# Tuning a minibinder against a Gemmobacter HPt domain-containing protein

The target is an HPt domain-containing protein from Gemmobacter.

Target sequence, possibly a single domain of the protein: MFGWFRIEGFLMDLLDTSVIDDVRDALGDDAYLGFVRRMLSEMRGLGPVLTGLQGDPEALAQAAHRAAGSAVSVGASGLHGRLKAIEDSARAGGDCSALVGGLDAEIDATEAAIGALLA

Starting binder: DNFEKAFRILVRLLRGLKNGEITPEEFVELFKELAKDSGMDKSDLRALLRIFEELYGAIEEERKR

The two are predicted to dock like this:
Amino acid sequence: MFGWFRIEGFLMDLLDTSVIDDVRDALGDDAYLGFVRRMLSEMRGLGPVLTGLQGDPEALAQAAHRAAGSAVSVGASGLHGRLKAIEDSARAGGDCSALVGGLDAEIDATEAAIGALLA
Amino acid sequence: DNFEKAFRILVRLLRGLKNGEITPEEFVELFKELAKDSGMDKSDLRALLRIFEELYGAIEEERKR
């Protein structure tokens, strides 16, 4: 079993490595890690925040939209997709509770995946 | 999507500026074209500028070491 292929498959589920490679090339790995920590820390605890906004669809959509931009910037394609789904559902008047409920776990997994990629 | 495309171009411009491949004046002109061509609204452009500030700050912090 080739560990490289297993790691690459896991990373492709959560991360866009093409984006990550571009940013790493521009910043270097140490600066990239600092940038990632700052951007992901802004999203820490976002699950409860969005849960509290479910009575205000516009505010919910705006918060998800802003967080989706941060996810793009770190190459977190899985997180970006979830946040866009929350935004779209909120604007359609839909129930986002399942998507929001998994959000903090995916943020944690994304941070771990980027850490493993840089290790 | 338009934001991700704009972000990728921004990263390339930043690398060019850092490496001396483009001047600060050329960077500003290319960034204006990016903003114009992106189709992003003002809130997305503001988010992109904030992300640029974080990227540039991260580079400057590392350079000091």

All the structures and binding outcomes here come from computation, and none has been measured.

## 1. Glu62→Gln

Glu62, on the binder's third helix, rests against the target's Ala31 and brings its negative charge close to the target's Asp30. With glutamine there, computed binding holds steady. The neutral amide touches both residues, but removing the like charge apparently gains little. The starting design remains the incumbent, the best so far.

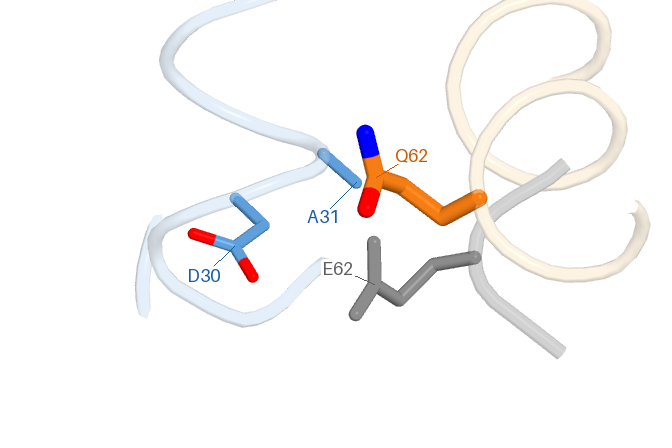
Glu62→Gln beside the target's Asp30 and Ala31, with the old side chain in gray, the new one in orange and target residues in blue. The close-ups each come from a single predicted structure, whose polar contacts are dashed; only those that persist from model to model count as bonds in the text.

## 2. Arg12→Ile + Ile51→Asp

Arg12, on the binder's first helix, has no lasting contact with the target, while Ile51, on the third, lies against the target's Phe35 and Ser73. Computed binding goes down, and the binder can no longer be placed reliably. Forcing a carboxylate against an aromatic ring is the likelier cause, although the two changes are not separated. Both are dropped.

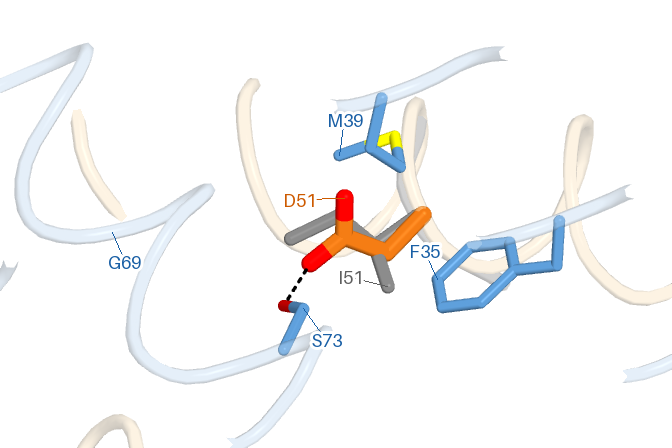
Ile51→Asp with the target's Phe35, Met39, Gly69 and Ser73.

## 3. Asp44→Thr

Asp44, early in the binder's third helix, forms a hydrogen bond with the target's His65. Threonine is predicted to diminish binding, and the complex has no dependable arrangement. A hydroxyl can also make hydrogen bonds, but this one may lack the reach or the charge to stand in for the carboxylate. Asp44 stays.

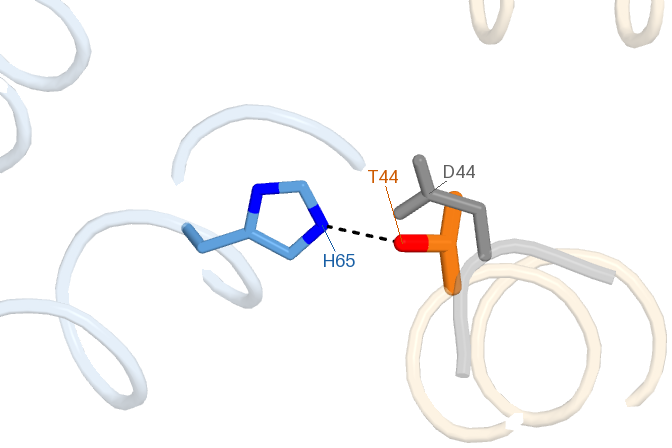
Asp44→Thr next to the target's His65.

## 4. Phe7→Asn + Ile51→Arg

The binder's Phe7, on the first helix, covers the target's Val23, Val72 and Ser73, and Ile51 meets Ser73 and Phe35 from the third helix. Computed binding goes down sharply, leaving the binder's position uncertain. Two neighboring hydrophobic side chains have become polar or charged, which probably spoils the middle of the interface. We cannot apportion the damage, and neither change is kept.

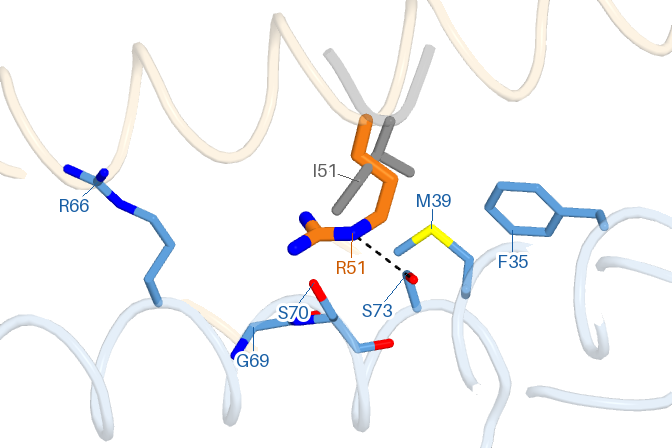
Ile51→Arg among the target's Phe35, Met39, Arg66 and Ser73.

## 5. Ala47→Ile + Glu54→Val

Both positions are on the binder's third helix. Ala47 makes no consistent contact, and Glu54 leans on the target's Phe35 with its charge near the target's Glu42. The pair is predicted to boost binding greatly, and this design becomes the incumbent.

Ile47 now reaches the target's Arg66, and Val54 nestles against its Phe35, Arg38 and Met39. Farther along, the binder's Glu62 picks up contact with the target's Asp30. Added nonpolar surface and the loss of an acid-to-acid repulsion could both help. Arginine suits this kind of packing better than its charge suggests, since its stem is hydrocarbon. Neither change is tested alone, so they share the credit.

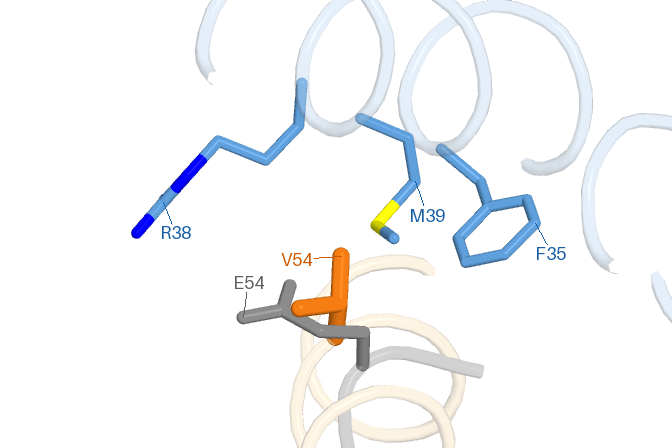
Glu54→Val against the target's Phe35, Arg38 and Met39.

## 6. Asp41→Thr

Asp41 sits in a binder loop and keeps no contact with the target. Computed binding is essentially unchanged by threonine. The new side chain also stays clear of the target, so it presumably has little chance to matter. The incumbent stands.

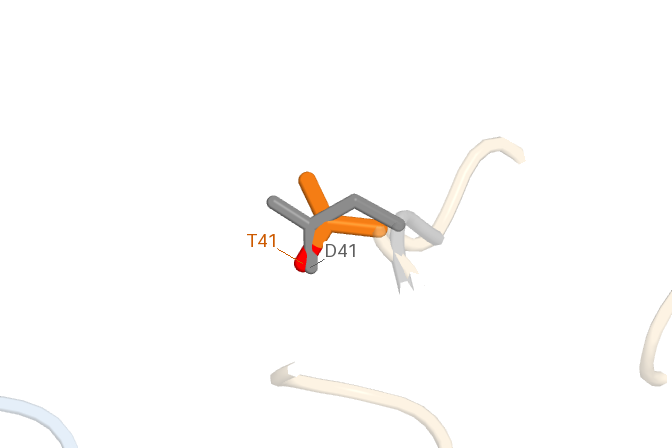
Asp41→Thr, with no target residue near enough to draw.

## 7. Arg8→Gln

From the binder's first helix, Arg8 forms a salt bridge with the target's Asp22, hydrogen-bonds to its Ser18, and lies along Ser18 and Val19. This single change is predicted to diminish binding severely.

Gln8 sustains none of those contacts. On the third helix, the binder's Ala58 also lets go of the target's Phe35, and Glu62 of the target's Asp30. Arginine's length and charge seem to anchor the binder in a way that a shorter, neutral amide cannot. Arg8 is retained.

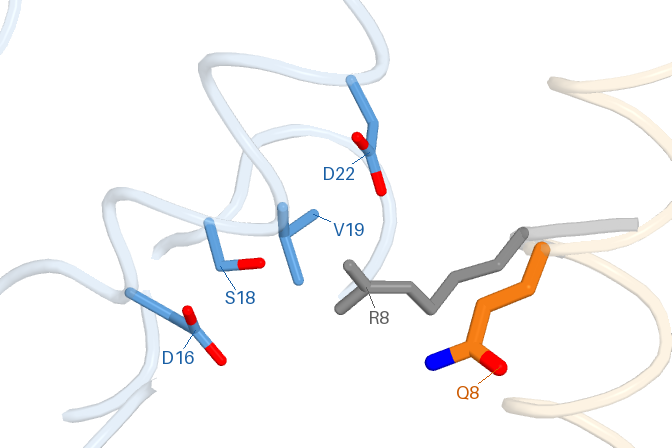
Arg8→Gln near the target's Asp16, Ser18, Val19 and Asp22.

## 8. Phe3→Tyr + Ile47→Arg

Phe3, at the start of the binder's first helix, sits over the target's Gly69 and Val72, while Ile47 touches the target's Arg66. Computed binding goes down a long way, and no trustworthy docking emerges. Arg47 would bring a positive charge up to the target's Arg66, and the tyrosine hydroxyl may fit poorly on a nonpolar spot. Either could be responsible, and both are discarded.

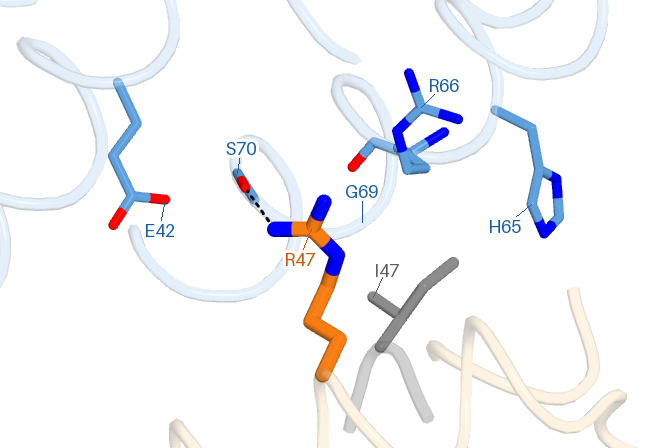
Ile47→Arg with the target's Glu42, His65, Arg66, Gly69 and Ser70.

## 9. Lys18→Pro + Leu55→Arg

Lys18, late in the binder's first helix, hydrogen-bonds to the target's backbone at Ala26 and Leu27. Leu55, on the third helix, contacts the target's Leu27 and Phe35. Together the changes are predicted to diminish binding drastically, with no well-defined complex. Proline tends to disrupt a helix, and arginine would put a charge on a greasy patch, so there are two plausible culprits. The incumbent is unchanged.

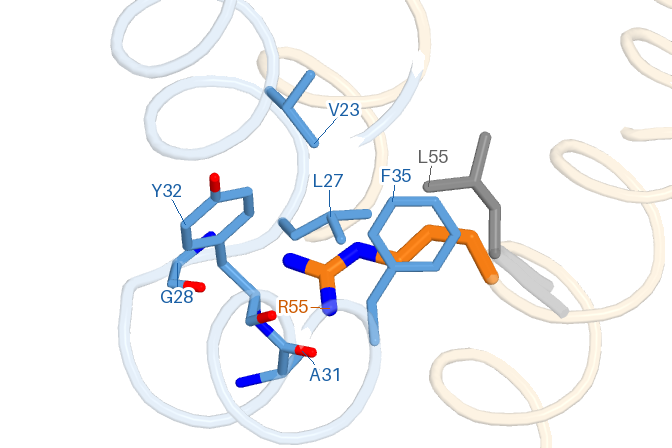
Leu55→Arg, laid onto the earlier design's pose, near the target's Val23, Leu27, Tyr32 and Phe35.

## 10. Arg50→His

Arg50, midway along the binder's third helix, makes a salt bridge with the target's Glu42. With histidine, computed binding goes up, giving a new incumbent. His50 hydrogen-bonds to Glu42 and also rests against it. The compact ring may fit better than a long, flexible arginine, and it probably carries less positive charge into the neighborhood of the target's Arg38 and Arg66.

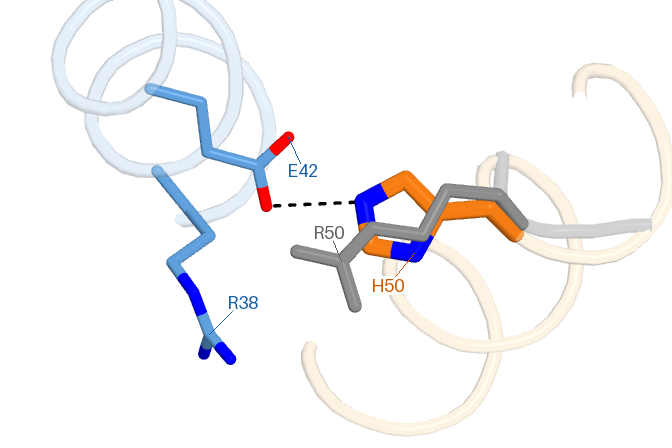
Arg50→His beside the target's Arg38 and Glu42.

## 11. Leu55→Met

The binder's Leu55 still lies against the target's Leu27 and Phe35. Methionine is predicted to boost binding and is carried forward.

Met55 has the same partners. Elsewhere, the binder's Ala58 gains contact with the target's Ala31, while Arg8 packs less closely against the target's Ser18. Unlike the arginine tried here, methionine keeps the site nonpolar, and its unbranched chain may let the helix settle more snugly.

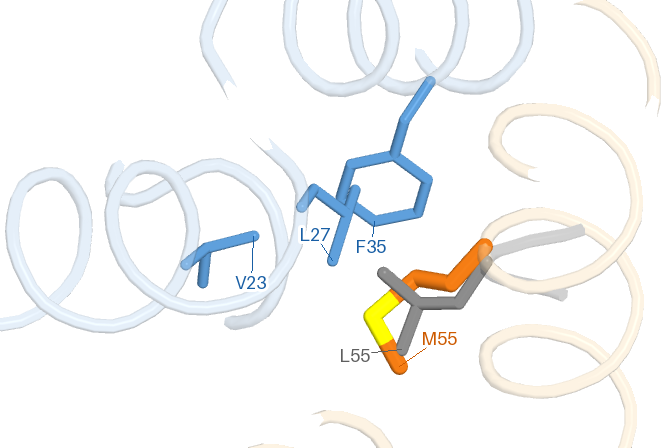
Leu55→Met with the target's Val23, Leu27 and Phe35.

## 12. Ser43→Glu

Ser43, near the start of the binder's third helix, only grazes the target's His65. Computed binding hardly moves with glutamate. Glu43 does lie against the target's Arg66 and form a salt bridge with it, but an exposed ion pair may do little more than repay the cost of displacing water. The incumbent keeps its serine.

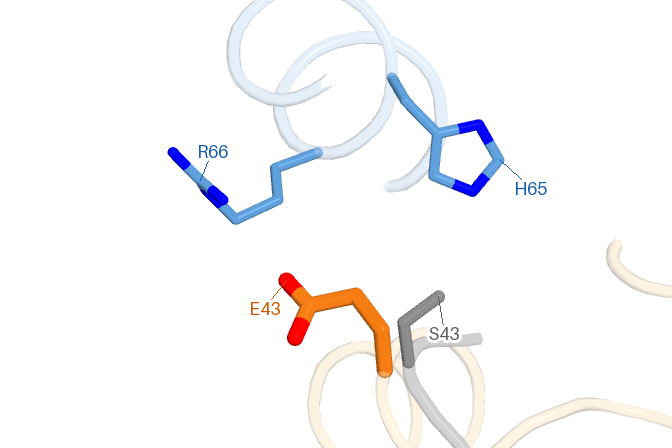
Ser43→Glu near the target's His65 and Arg66.

## 13. Leu14→Val + Ser43→Glu

Leu14, on the binder's first helix, just brushes the target's Leu27, as Ser43 does the target's His65. Computed binding goes up, and both changes enter the incumbent.

Glu43 again pairs with the target's Arg66, and Val14 remains at the fringe of the target's Leu27. Since glutamate alone made no clear difference, valine seems to contribute, either by itself or in combination. Its contacts do not explain how.

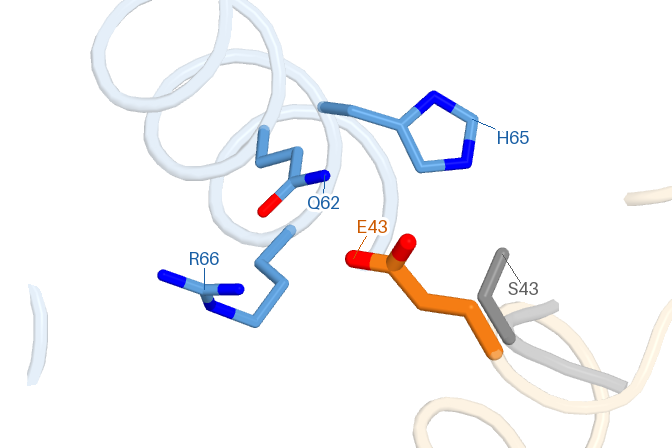
Ser43→Glu with the target's Gln62, His65 and Arg66.

## 14. Arg15→Lys

Arg15, on the binder's first helix, forms a salt bridge with the target's Asp25 and touches its Ala26. Lysine leaves computed binding level. It preserves both interactions, suggesting that either long, positive side chain will serve. The incumbent retains arginine.

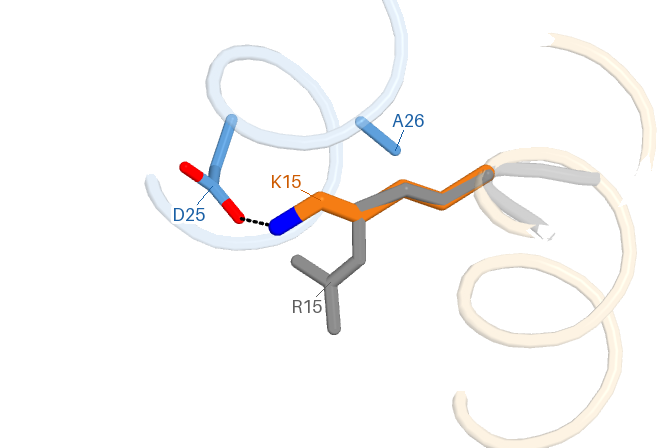
Arg15→Lys beside the target's Asp25 and Ala26.

## 15. Arg15→Lys + Lys18→His

The binder's Arg15 engages the target's Asp25 and Ala26, while Lys18 by now only skims the target's Ala26 and Leu27. Computed binding is much as before, so the pair is not adopted.

Lys15 keeps the salt bridge and lies along Asp25 and Ala26. His18 hydrogen-bonds to the backbone of the target's Ala26 and touches its Leu27, and the binder's Met55 reaches the target's Val23. These extra contacts apparently add little net benefit.

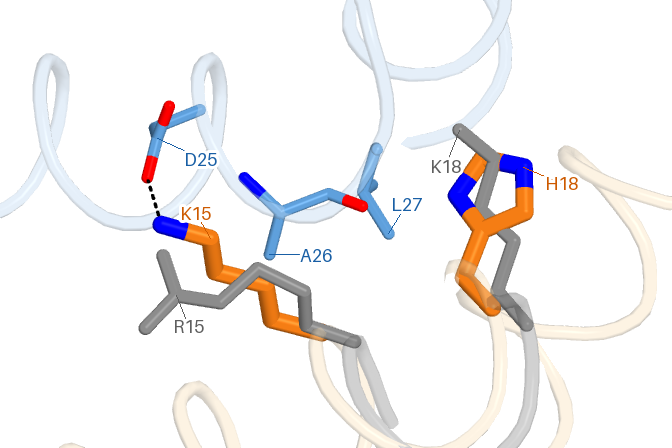
Arg15→Lys + Lys18→His along the target's Asp25, Ala26 and Leu27.

## 16. Lys64→Ala

Lys64, at the end of the binder's third helix, has no persistent partner on the target. Trimming it to alanine makes no real difference to computed binding. Ala64 is likewise out of contact, which probably accounts for the result. Lysine stays.

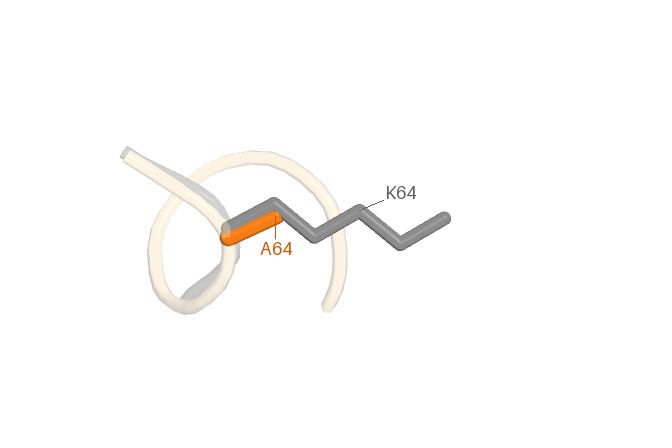
Lys64→Ala, with no target residue close enough to show.

## 17. Arg15→Lys + Gly16→Ala

On the binder's first helix, Arg15 meets the target's Asp25 and Ala26, and Gly16 has no regular contact. Computed binding stays about where it was. Lys15 reproduces arginine's interactions, and Ala16 stays off the target. Alanine generally favors a helix more than glycine does, but no advantage shows here, and the incumbent holds.

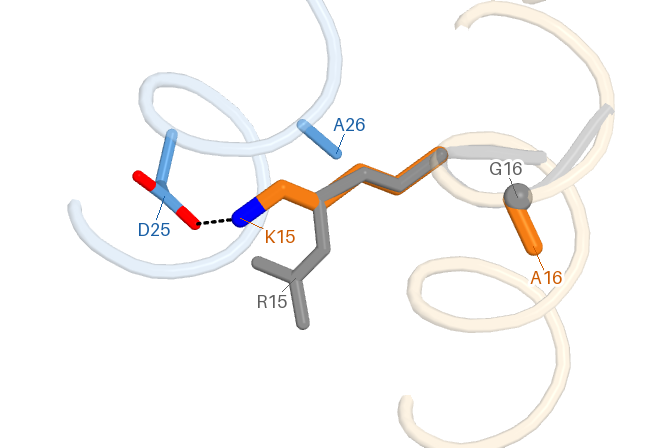
Arg15→Lys + Gly16→Ala near the target's Asp25 and Ala26.

## The best design and what the target wants

The best is design 13, which carries Leu14→Val + Ser43→Glu + Ala47→Ile + Arg50→His + Glu54→Val + Leu55→Met. Its computed binding is far above that of the start, and its interface is predicted with confidence.

Final binder: DNFEKAFRILVRLVRGLKNGEITPEEFVELFKELAKDSGMDKEDLRILLHIFEVMYGAIEEERKR

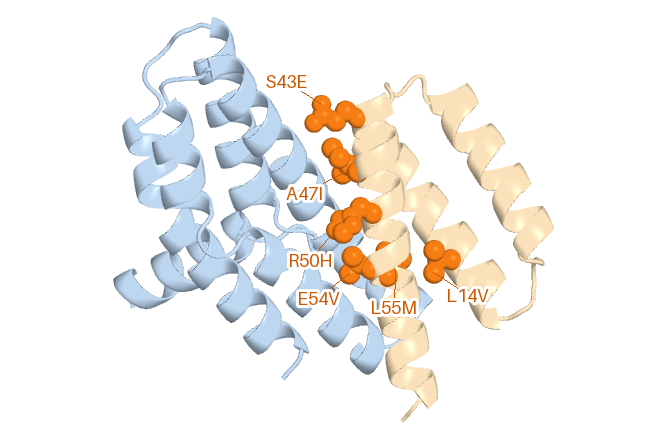
The final complex, with the target in pale blue, the binder in pale orange and the side chains that differ from the start as orange spheres.

The predictions favor a hydrophobic center supplied by the binder's first and third helices. On the first, Phe3, Phe7 and Val11 cover the target's Val19, Val23, Gly69, Val72 and Ser73. On the third, Ile51, Val54, Met55 and Ala58 gather around the target's Phe35, with Ile47 reaching the target's Arg66 and Gly69, and Ile59 its Leu27. The largest predicted gain comes from placing branched nonpolar residues at binder positions 47 and 54 together, and flexible methionine is preferred to leucine at 55.

Around that center, the predictions favor particular polar partners: Arg8 for the target's Asp22 and Ser18, Asp44 for its His65, and His50 for its Glu42. Binder position 15 accepts arginine or lysine opposite the target's Asp25. Glu43 and Val14 help as a pair, although the Glu43 salt bridge alone does not improve computed binding. The changes tried at binder positions 16, 41, 62 and 64 have little effect.

The changes to avoid are glutamine at binder position 8, threonine at 44, and probably any charge in the hydrophobic center. Every design that puts a charged residue at 47, 51 or 55 is predicted to bind more weakly, though each also carries a second change that may share the blame.